Target, a DUF7053 domain-containing protein from leotiomyceta: MATTSISTPLPANVSEQQVITALHNHDLMIKTLCPALVSYELDSGDSSTQATYNVTDKKPIGQTTYKLTLTNVEGGVDSLVDAKPPVGSLKIAGKWRVAGGNLQEDVEIDGNMVTKKMAKGNVEKTHPEQQSKLLEEAAKA

Starting antibody Fv, heavy (HC) and light (LC) chains each numbered sequentially: VH: EVQLVQSGPELKKPGASVKVSCKASGYTSTNYVMNWVRQAPGQGLEWMGWIDTYFDKITYADDFKGRFVFSLDTSVSTAYLQISSLKAEDTAVYYCERRNGESNWGQGTLVTVSS VL: DIQVTQSPSSLSASVGDRVTITCITSTDISKYLNWYQQKPGKVPKLLISGANTLQPGVPSRFSGSGSGTDFTLTISSLQPEDVATYYCLQTYDLPLTFGQGTKVEIK

The two are predicted to dock like this:
Amino acid sequence: MATTSISTPLPANVSEQQVITALHNHDLMIKTLCPALVSYELDSGDSSTQATYNVTDKKPIGQTTYKLTLTNVEGGVDSLVDAKPPVGSLKIAGKWRVAGGNLQEDVEIDGNMVTKKMAKGNVEKTHPEQQSKLLEEAAKA
Amino acid sequence: EVQLVQSGPELKKPGASVKVSCKASGYTSTNYVMNWVRQAPGQGLEWMGWIDTYFDKITYADDFKGRFVFSLDTSVSTAYLQISSLKAEDTAVYYCERRNGESNWGQGTLVTVSS
Amino acid sequence: DIQVTQSPSSLSASVGDRVTITCITSTDISKYLNWYQQKPGKVPKLLISGANTLQPGVPSRFSGSGSGTDFTLTISSLQPEDVATYYCLQTYDLPLTFGQGTKVEIK
């Protein structure tokens, strides 16, 4: 199990409730977290509470489709990516919380050693910008 | 169903170069790993490395860093193995294997290096 | 590099015999081990992935077991068409490493 955490201070023009509302908006979450998004579709559940989506992203070569489960909770959202890399498996669990003037994301990653290392590096490189973009969208509410 | 067809056998002299091709048909647009595997005559299987299109990374096993180069031409669905400065000990069958959950092997390419 | 030690290097058995091939790894690799079959003059074929997941079309007499460092491929009742060399491959960390192979013959 590999872990990492990302925290972004809330801008002065956005409230904690605006961020929580944005985190509960699954369309916004998917579009913000998946900048290479080709498409997504509801697989199961209810988008107002808990739903699983089939998400298709563009890669430099081809596309990849994975399952994303978003579960609304008090103060945030839980995410679970269940991906099928070409070999092995990859699960990325995120806990998104708004507290103390910060957007906090706690991440747990499961897979073989290669897959965990690659996924952790990608999360640490890309998620700070994704959090900032999400906060920008939350301010528009 | 994915099929991998490799280029034909090669007879080379030491110091020459060779480029083995591995063409995929029945291809889907999913990401994959293309392994390269060597088998010297009468010997076991040896992992040379791979092209990983999911993480967009090429990895070589230590014995294959330098003279061995993997590449991919997506316009013709073909992977390549190039071996430069050929040595007699490079004599082997070279396999490509595509993984995307499933496993599909090319038929192998015999490269013979002799003076 | 993760060392993979495969045993025996060869064996000879009768049709109907139970055959067991072992792979031992130098470090804990969880379940990330594959088994391959290579019949004489043929290309390798994946039989089992993730230590114990039988691939489609592979006869049910083949099974895999183990986790951590000790792994076993079992053929419950050897058939003439099972004459082959069998290889394990650890897929936990790079570089991937094959066992030395086990040649299986019929008496």
């Amino acid at each position: 199990m590999a872990t990492t955490s990302i925290s972004t201070p809330l801008p002065a023009n956005v409230s904690e409730q605006q961020v929580i509302t944005a985190l509960h908006n699954h369309d916004l979450m998917i579009k913000t977290l998946c900048p290479a998004l080709v498409s997504y579709e509801l697989d199961s559940g209810d988008s107002s509470t808990q739903a699983t989506y089939n998400v298709t992203d563009k890669k430099p070569i081809g596309q990849t489709t994975y399952k994303l489960t978003l579960t609304n909770v008090e103060g945030g959202v839980d995410s679970l990516v269940d991906a099928k890399p070409p070999v092995g498996s990859l699960k990325i669990a995120g806990k998104w919380r708004v507290a103390g003037g910060n957007l906090q994301e706690d991440v747990e990653i499961d897979g073989n050693m290669v897959t965990k290392k690659m996924a952790k590096g990608n999360v640490e490189k890309t998620h700070p910008e994704q959090q900032s973009k999400l906060l920008e969208e939350a301010a528009k509410a | 169903e994915v099929q991998l067809v490799q280029s034909g056998p090669e007879l080379k002299k030491p110091g020459a170069s060779v480029k083995v091709s591995c063409k995929a048909s029945g291809y889907t647009s999913t990401n994959y790993v293309m392994n390269w595997v060597r088998q010297a005559p009468g010997q076991g299987l040896e992992w040379m490395g791979w092209i990983d299109t999911y993480f967009d990374k090429i990895t070589y096993a230590d014995d294959f860093k330098g003279r061995f180069v993997f590449s991919l031409d997506t316009s013709v669905s073909t992977a390549y193995l190039q071996i430069s400065s050929l040595k007699a000990e490079d004599t082997a069958v070279y396999y490509c294997e595509r993984r995307n959950g499933e496993s599909n092997w090319g038929q192998g390419t015999l490269v013979t290096v002799s003076s | 590099d993760i060392q993979v030690t495969q045993s025996p290097s060869s064996l000879s058995a009768s049709v109907g015999d139970r055959v067991t091939i072992t792979c031992i790894t130098s470090t804990d690799i969880s379940k990330y081990l594959n088994w391959y079959q290579q019949k004489p003059g043929k290309v390798p074929k994946l039989l089992i992935s993730g230590a114990n997941t039988l691939q489609p079309g592979v006869p049910s007499r083949f099974s895999g077991s183990g986790s951590g460092t000790d792994f076993t491929l079992t053929i419950s009742s050897l058939q003439p068409e099972d004459v082959a060399t069998y290889y394990c491959l650890q897929t936990y960390d790079l570089p991937l490493t094959f066992g030395q192979g086990t040649k299986v013959e019929i008496k």

Every structure and outcome here is computed rather than measured, with each binding verdict predicted from a modeled interface's score.

## Step 1: Three heavy-chain loops

What do HC N31R, Y54V and N100F do to the starting baseline?

Prediction: The variant is far inferior by the score, and no reliable pose emerges. HC Tyr54 had packed against target Lys59, Thr64, Pro85 and Pro86, a span valine probably cannot cover, though the other edits may contribute.

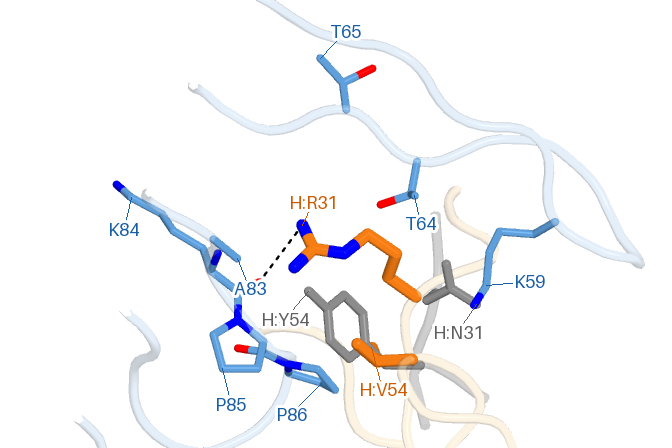
HC N31R and Y54V with target Lys59, Thr64 and Pro86 (in close-ups, old side chains are gray, new ones orange and target residues blue). Dashes in these pictures mark polar contacts in a single prediction; a bond that most other predictions lack is treated as absent in the text.

## Step 2: CDR-H1 and CDR-H2

How do HC S29G, N31S and D56N fare?

Prediction: Superior by the score, this trio becomes the baseline. HC Gly29 keeps its backbone hydrogen bond to target Gln63. HC Ser31 gives up packing on Lys59 but adds a second backbone bond to Gln63, and HC Asn56 reaches Pro60. Smaller side chains may let the backbones approach more closely.

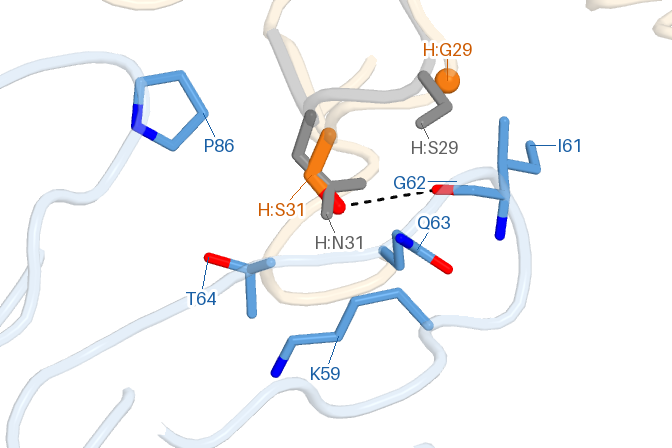
HC N31S and S29G with target Ile61, Gly62 and Gln63.

## Step 3: CDR-H1 and CDR-H3

What follows from HC Y27M, V33T and G101R?

Prediction: The score is essentially level, so the baseline stays. HC Arg101 adds packing on target Lys84 and keeps the backbone bond to Pro86. HC Thr33 loses Val87, and HC Met27 makes no steady contact. Gains and losses may cancel.

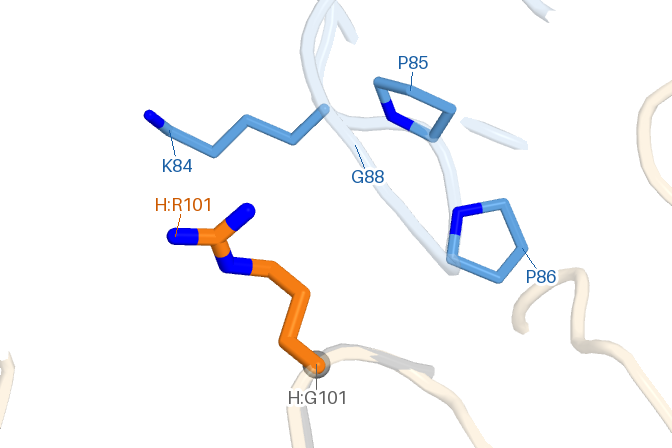
HC G101R with target Lys84, Pro85 and Pro86.

## Step 4: Both chains

What about HC T53V with LC Y32Q and Y92H?

Prediction: By the score, the result is far inferior. LC Tyr32 had covered target Gly88, Gly111 and Asn112 and hydrogen-bonded to Ser89; glutamine retains only Asn112. LC His92 loses the backbone bonds to Met113 and Val114. These losses probably outweigh HC Val53's added contact with Pro60.

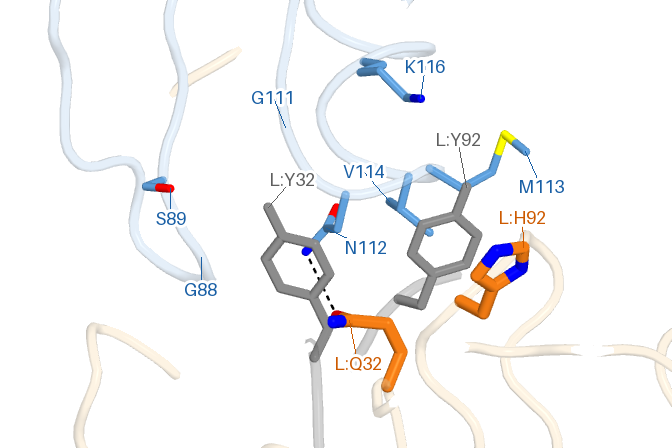
LC Y32Q and Y92H with target Ser89, Asn112 and Met113.

## Step 5: Around target Val87

How does HC V33A combine with LC Y32F and T91D?

Prediction: The combination is inferior by the score. Lacking a hydroxyl, LC Phe32 forms no hydrogen bond to target Ser89 or Asn112. HC Ala33 loses Val87, while LC Asp91 keeps threonine's contacts. The pose also shifts, breaking both CDR-H1 bonds to Gln63.

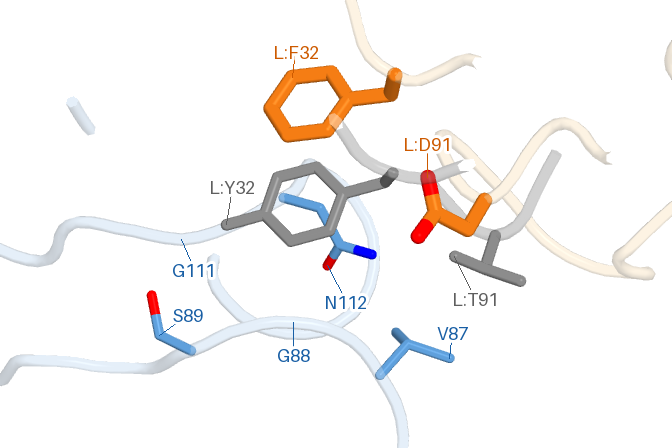
LC Y32F and T91D with target Val87, Ser89 and Asn112.

## Step 6: Two tyrosines and an asparagine

What happens with HC Y32H, HC N100T and LC Y92F?

Prediction: The score marks this design as far inferior. LC Phe92 still packs on target Asn112 and Met113 but loses the backbone bond to Val114. The heavy-chain sites only graze the target, yet backbone bonds from HC Tyr54 to Lys59 and HC Gly101 to Pro86 vanish, suggesting an indirect effect on the loops.

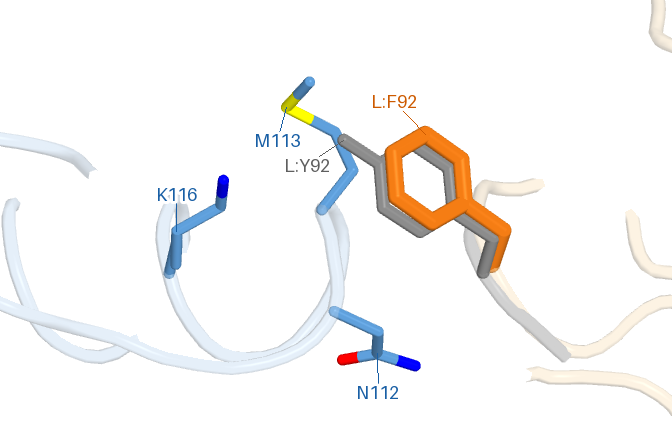
LC Y92F with target Asn112, Met113 and Lys116.

## Step 7: HC position 52

What does HC D52F do alone?

Prediction: It is inferior by the score. The aspartate had no steady target contact, whereas phenylalanine packs on Pro86, Val87 and Met118. However, HC Tyr54 loses its bond to Lys59 and HC Phe55 leaves Thr115, so the ring may displace useful neighbors.

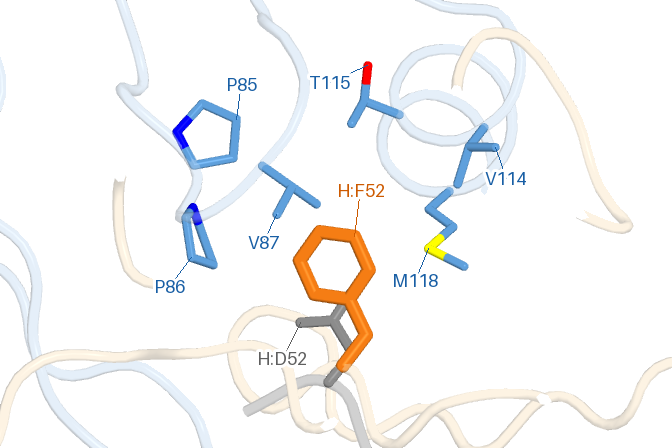
HC D52F with target Pro86, Val87 and Met118.

## Step 8: HC position 100

And HC N100D alone?

Prediction: By the score, it is about equal, and the baseline stands. Both residues merely brush target Pro86, which may explain why the charge matters little. HC Asn56 loses its Pro60 contact without evident cost.

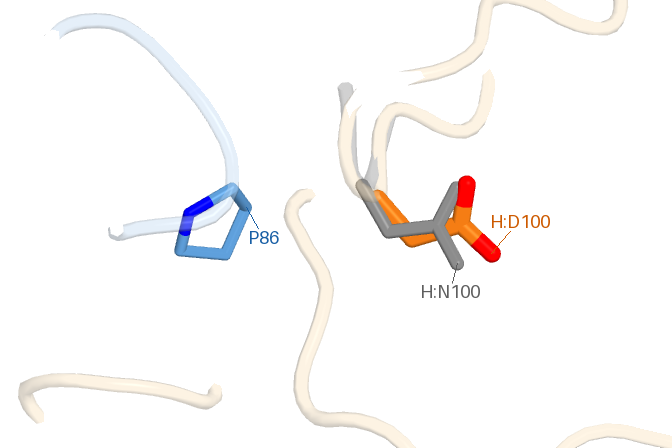
HC N100D with target Pro86.

## Step 9: Three loops

Where do HC S31E, HC N56Y and LC Y92R lead?

Prediction: They give a design far inferior by the score, with no dependable pose. HC Ser31 had bonded to target Ile61 and Gln63, and LC Tyr92 to Met113 and Val114. Long, charged replacements may disturb both patches, but the cause is unresolved.

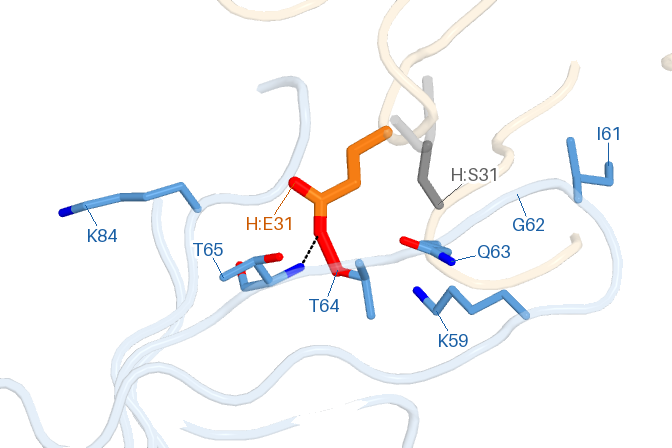
HC S31E with target Ile61, Gly62 and Gln63.

## Step 10: CDR-H2 and CDR-L3

How does reverting with HC N56D fare alongside LC T91D and Y92W?

Prediction: The score rates this set superior, making it the baseline. All three positions keep their partners: target Pro60 for HC Asp56, Val87 and Asn112 for LC Asp91, and Asn112 through Val114 for LC Trp92. Tryptophan's broader ring might pack better, but the contacts do not explain the gain.

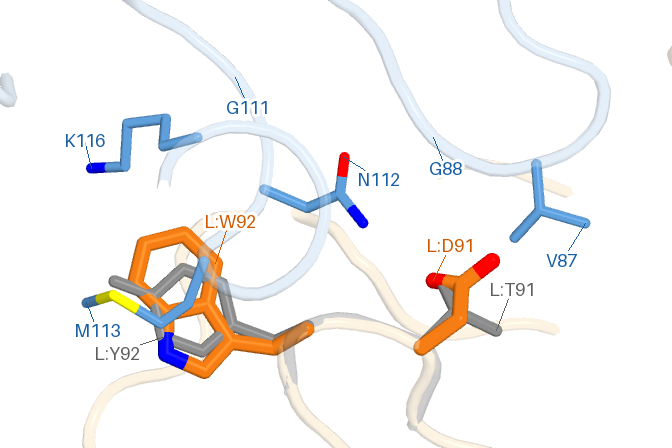
LC Y92W and T91D with target Val87, Asn112 and Met113.

## Step 11: HC position 52 again

What does HC D52F do on this baseline?

Prediction: Here it is far inferior by the score. Phenylalanine packs on target Pro85, Pro86 and Thr115, and contact with Ile61 passes from HC Thr74 to HC Leu72. That hardly explains the drop; perhaps the aspartate helps shape CDR-H2.

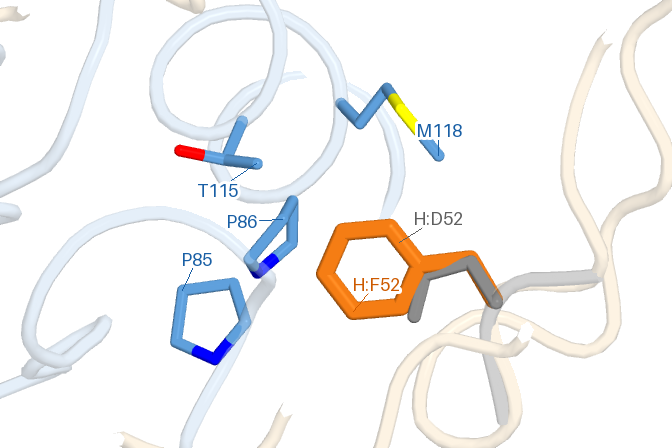
HC D52F with target Pro85, Pro86 and Thr115, the old binder laid onto the new pose.

## Step 12: Across the heavy chain

What if HC S31H, D52F and N100D come together?

Prediction: The outcome is far inferior by the score. HC His31 trades serine's bonds to target Ile61 and Gln63 for packing on Pro86. HC Phe52 meets Pro86 and Thr115, while HC Tyr54 loses Thr64 and its Lys59 bond. Since D52F alone is similarly costly, histidine's share is uncertain.

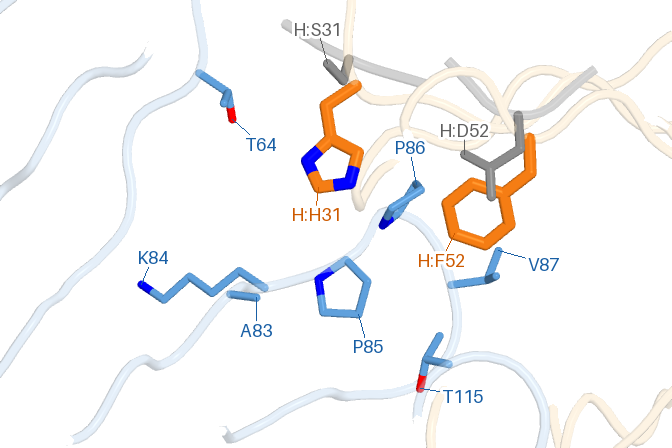
HC S31H and D52F with target Pro85, Pro86 and Thr115.

## Step 13: Aromatic swaps

How do HC Y54F, HC R99F and LC W92Y compare?

Prediction: By the score, they are inferior to the baseline. HC Phe54 packs on target Ala83 and Leu90 instead of Lys59 and Thr64, perhaps because a ring without a hydroxyl prefers nonpolar surroundings. HC Phe99 adds Pro86 and LC Tyr92 keeps tryptophan's contacts, but HC Ser31 loses both hydrogen bonds.

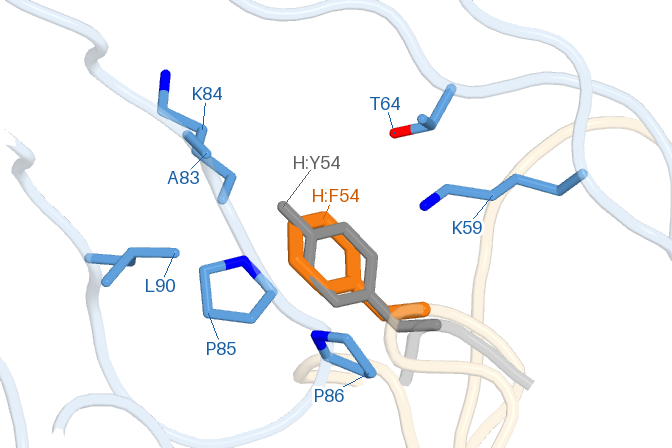
HC Y54F with target Thr64, Ala83 and Leu90.

## Step 14: CDR-H3 and CDR-L3

What comes of HC N100Y with LC D93L and L94Y?

Prediction: This variant scores as far inferior. LC Leu93 still packs on target Met113 but cannot form aspartate's salt bridge to Lys117, a plausible cost. LC Tyr94 stays on Val114, and HC Tyr100 only skims Pro86. HC Tyr54 also loses its Lys59 bond.

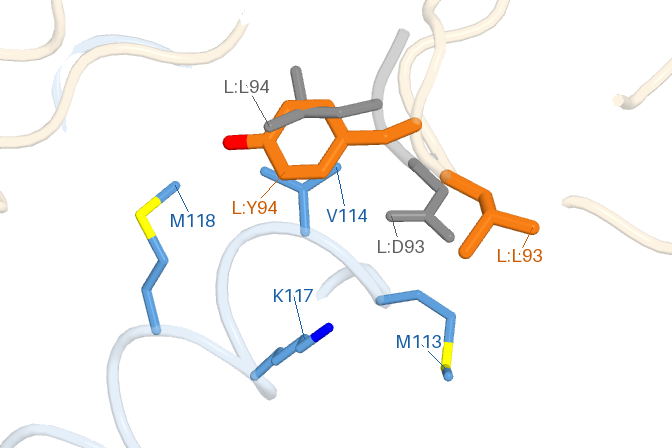
LC D93L and L94Y with target Met113, Val114 and Lys117.

## Step 15: HC position 53

What does HC T53D do alone?

Prediction: It is superior by the score and becomes the baseline. Threonine only packed on target Ile61; aspartate also hydrogen-bonds to the backbone of Ile61 and Gly62. A carboxylate suits a loop's exposed NH groups, which probably outweighs HC Ser31 losing its Ile61 bond and HC Val33 leaving Val87.

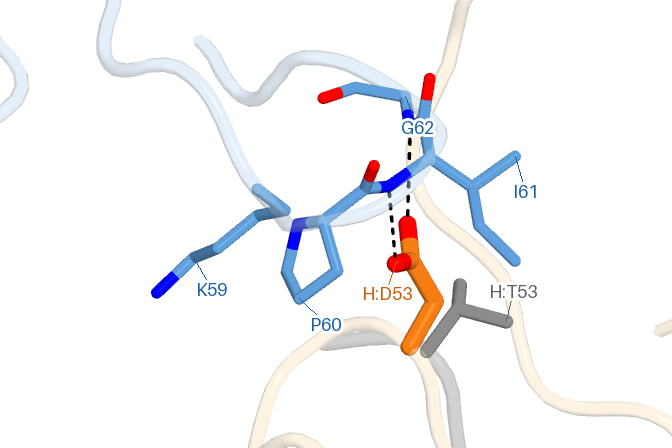
HC T53D with target Pro60, Ile61 and Gly62.

## Step 16: Along CDR-H1

What is the effect of HC G29I, T30I and Y32R?

Prediction: The design is far inferior by the score and lacks a credible pose. HC Gly29 had bonded to target Gln63, HC Thr30 lay near Gly62, and HC Tyr32 packed on Ile61. Bulky isoleucines may crowd this close approach, though no edit is isolated.

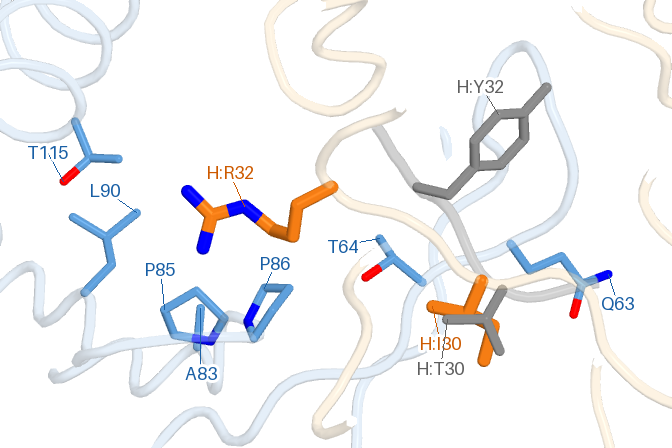
HC T30I and Y32R with target Gln63, Thr64 and Pro86.

## What does this target want?

The best design comes from step 15 and carries HC S29G, N31S and T53D with LC T91D and Y92W. It is far superior to the start by the score, with a confidently modeled interface.

Final sequence: VH: EVQLVQSGPELKKPGASVKVSCKASGYTGTSYVMNWVRQAPGQGLEWMGWIDDYFDKITYADDFKGRFVFSLDTSVSTAYLQISSLKAEDTAVYYCERRNGESNWGQGTLVTVSS VL: DIQVTQSPSSLSASVGDRVTITCITSTDISKYLNWYQQKPGKVPKLLISGANTLQPGVPSRFSGSGSGTDFTLTISSLQPEDVATYYCLQDWDLPLTFGQGTKVEIK

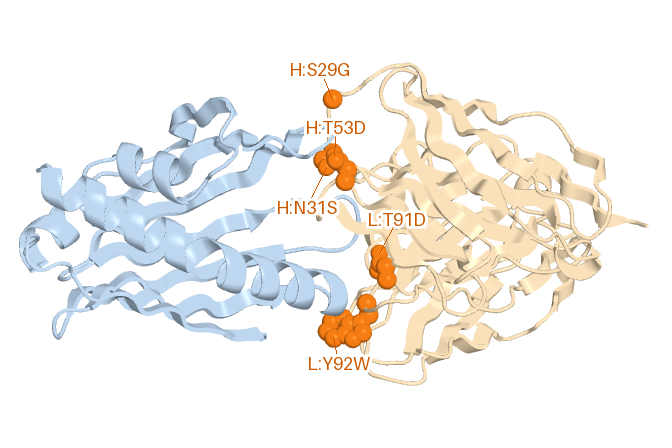
The final complex, target pale blue and binder pale orange, with side chains that differ from the start as orange spheres.

At the target's Lys59 to Gln63 loop, the predictions favor backbone hydrogen bonding: small residues at HC 29 and 31, and aspartate at HC 53, the only edit to improve the score alone. HC Tyr54 bridges that loop and Pro85 and Pro86, while HC Trp50 and Arg99 cover Val87.

Around target Asn112 and the following helix, they favor a hydroxyl-bearing ring at LC 32, tryptophan at LC 92 alongside LC Asp91, and an acid at LC 93 for Lys117. Nonpolar LC Leu94 and HC Phe55 meet Val114 and Met118.

The clearest thing to avoid is phenylalanine at HC 52, despite its added packing. Bulky residues at HC 29 to 31 and replacements for HC Tyr54, LC Tyr32 or LC Asp93 also fare poorly in the predictions, though only as parts of combined edits.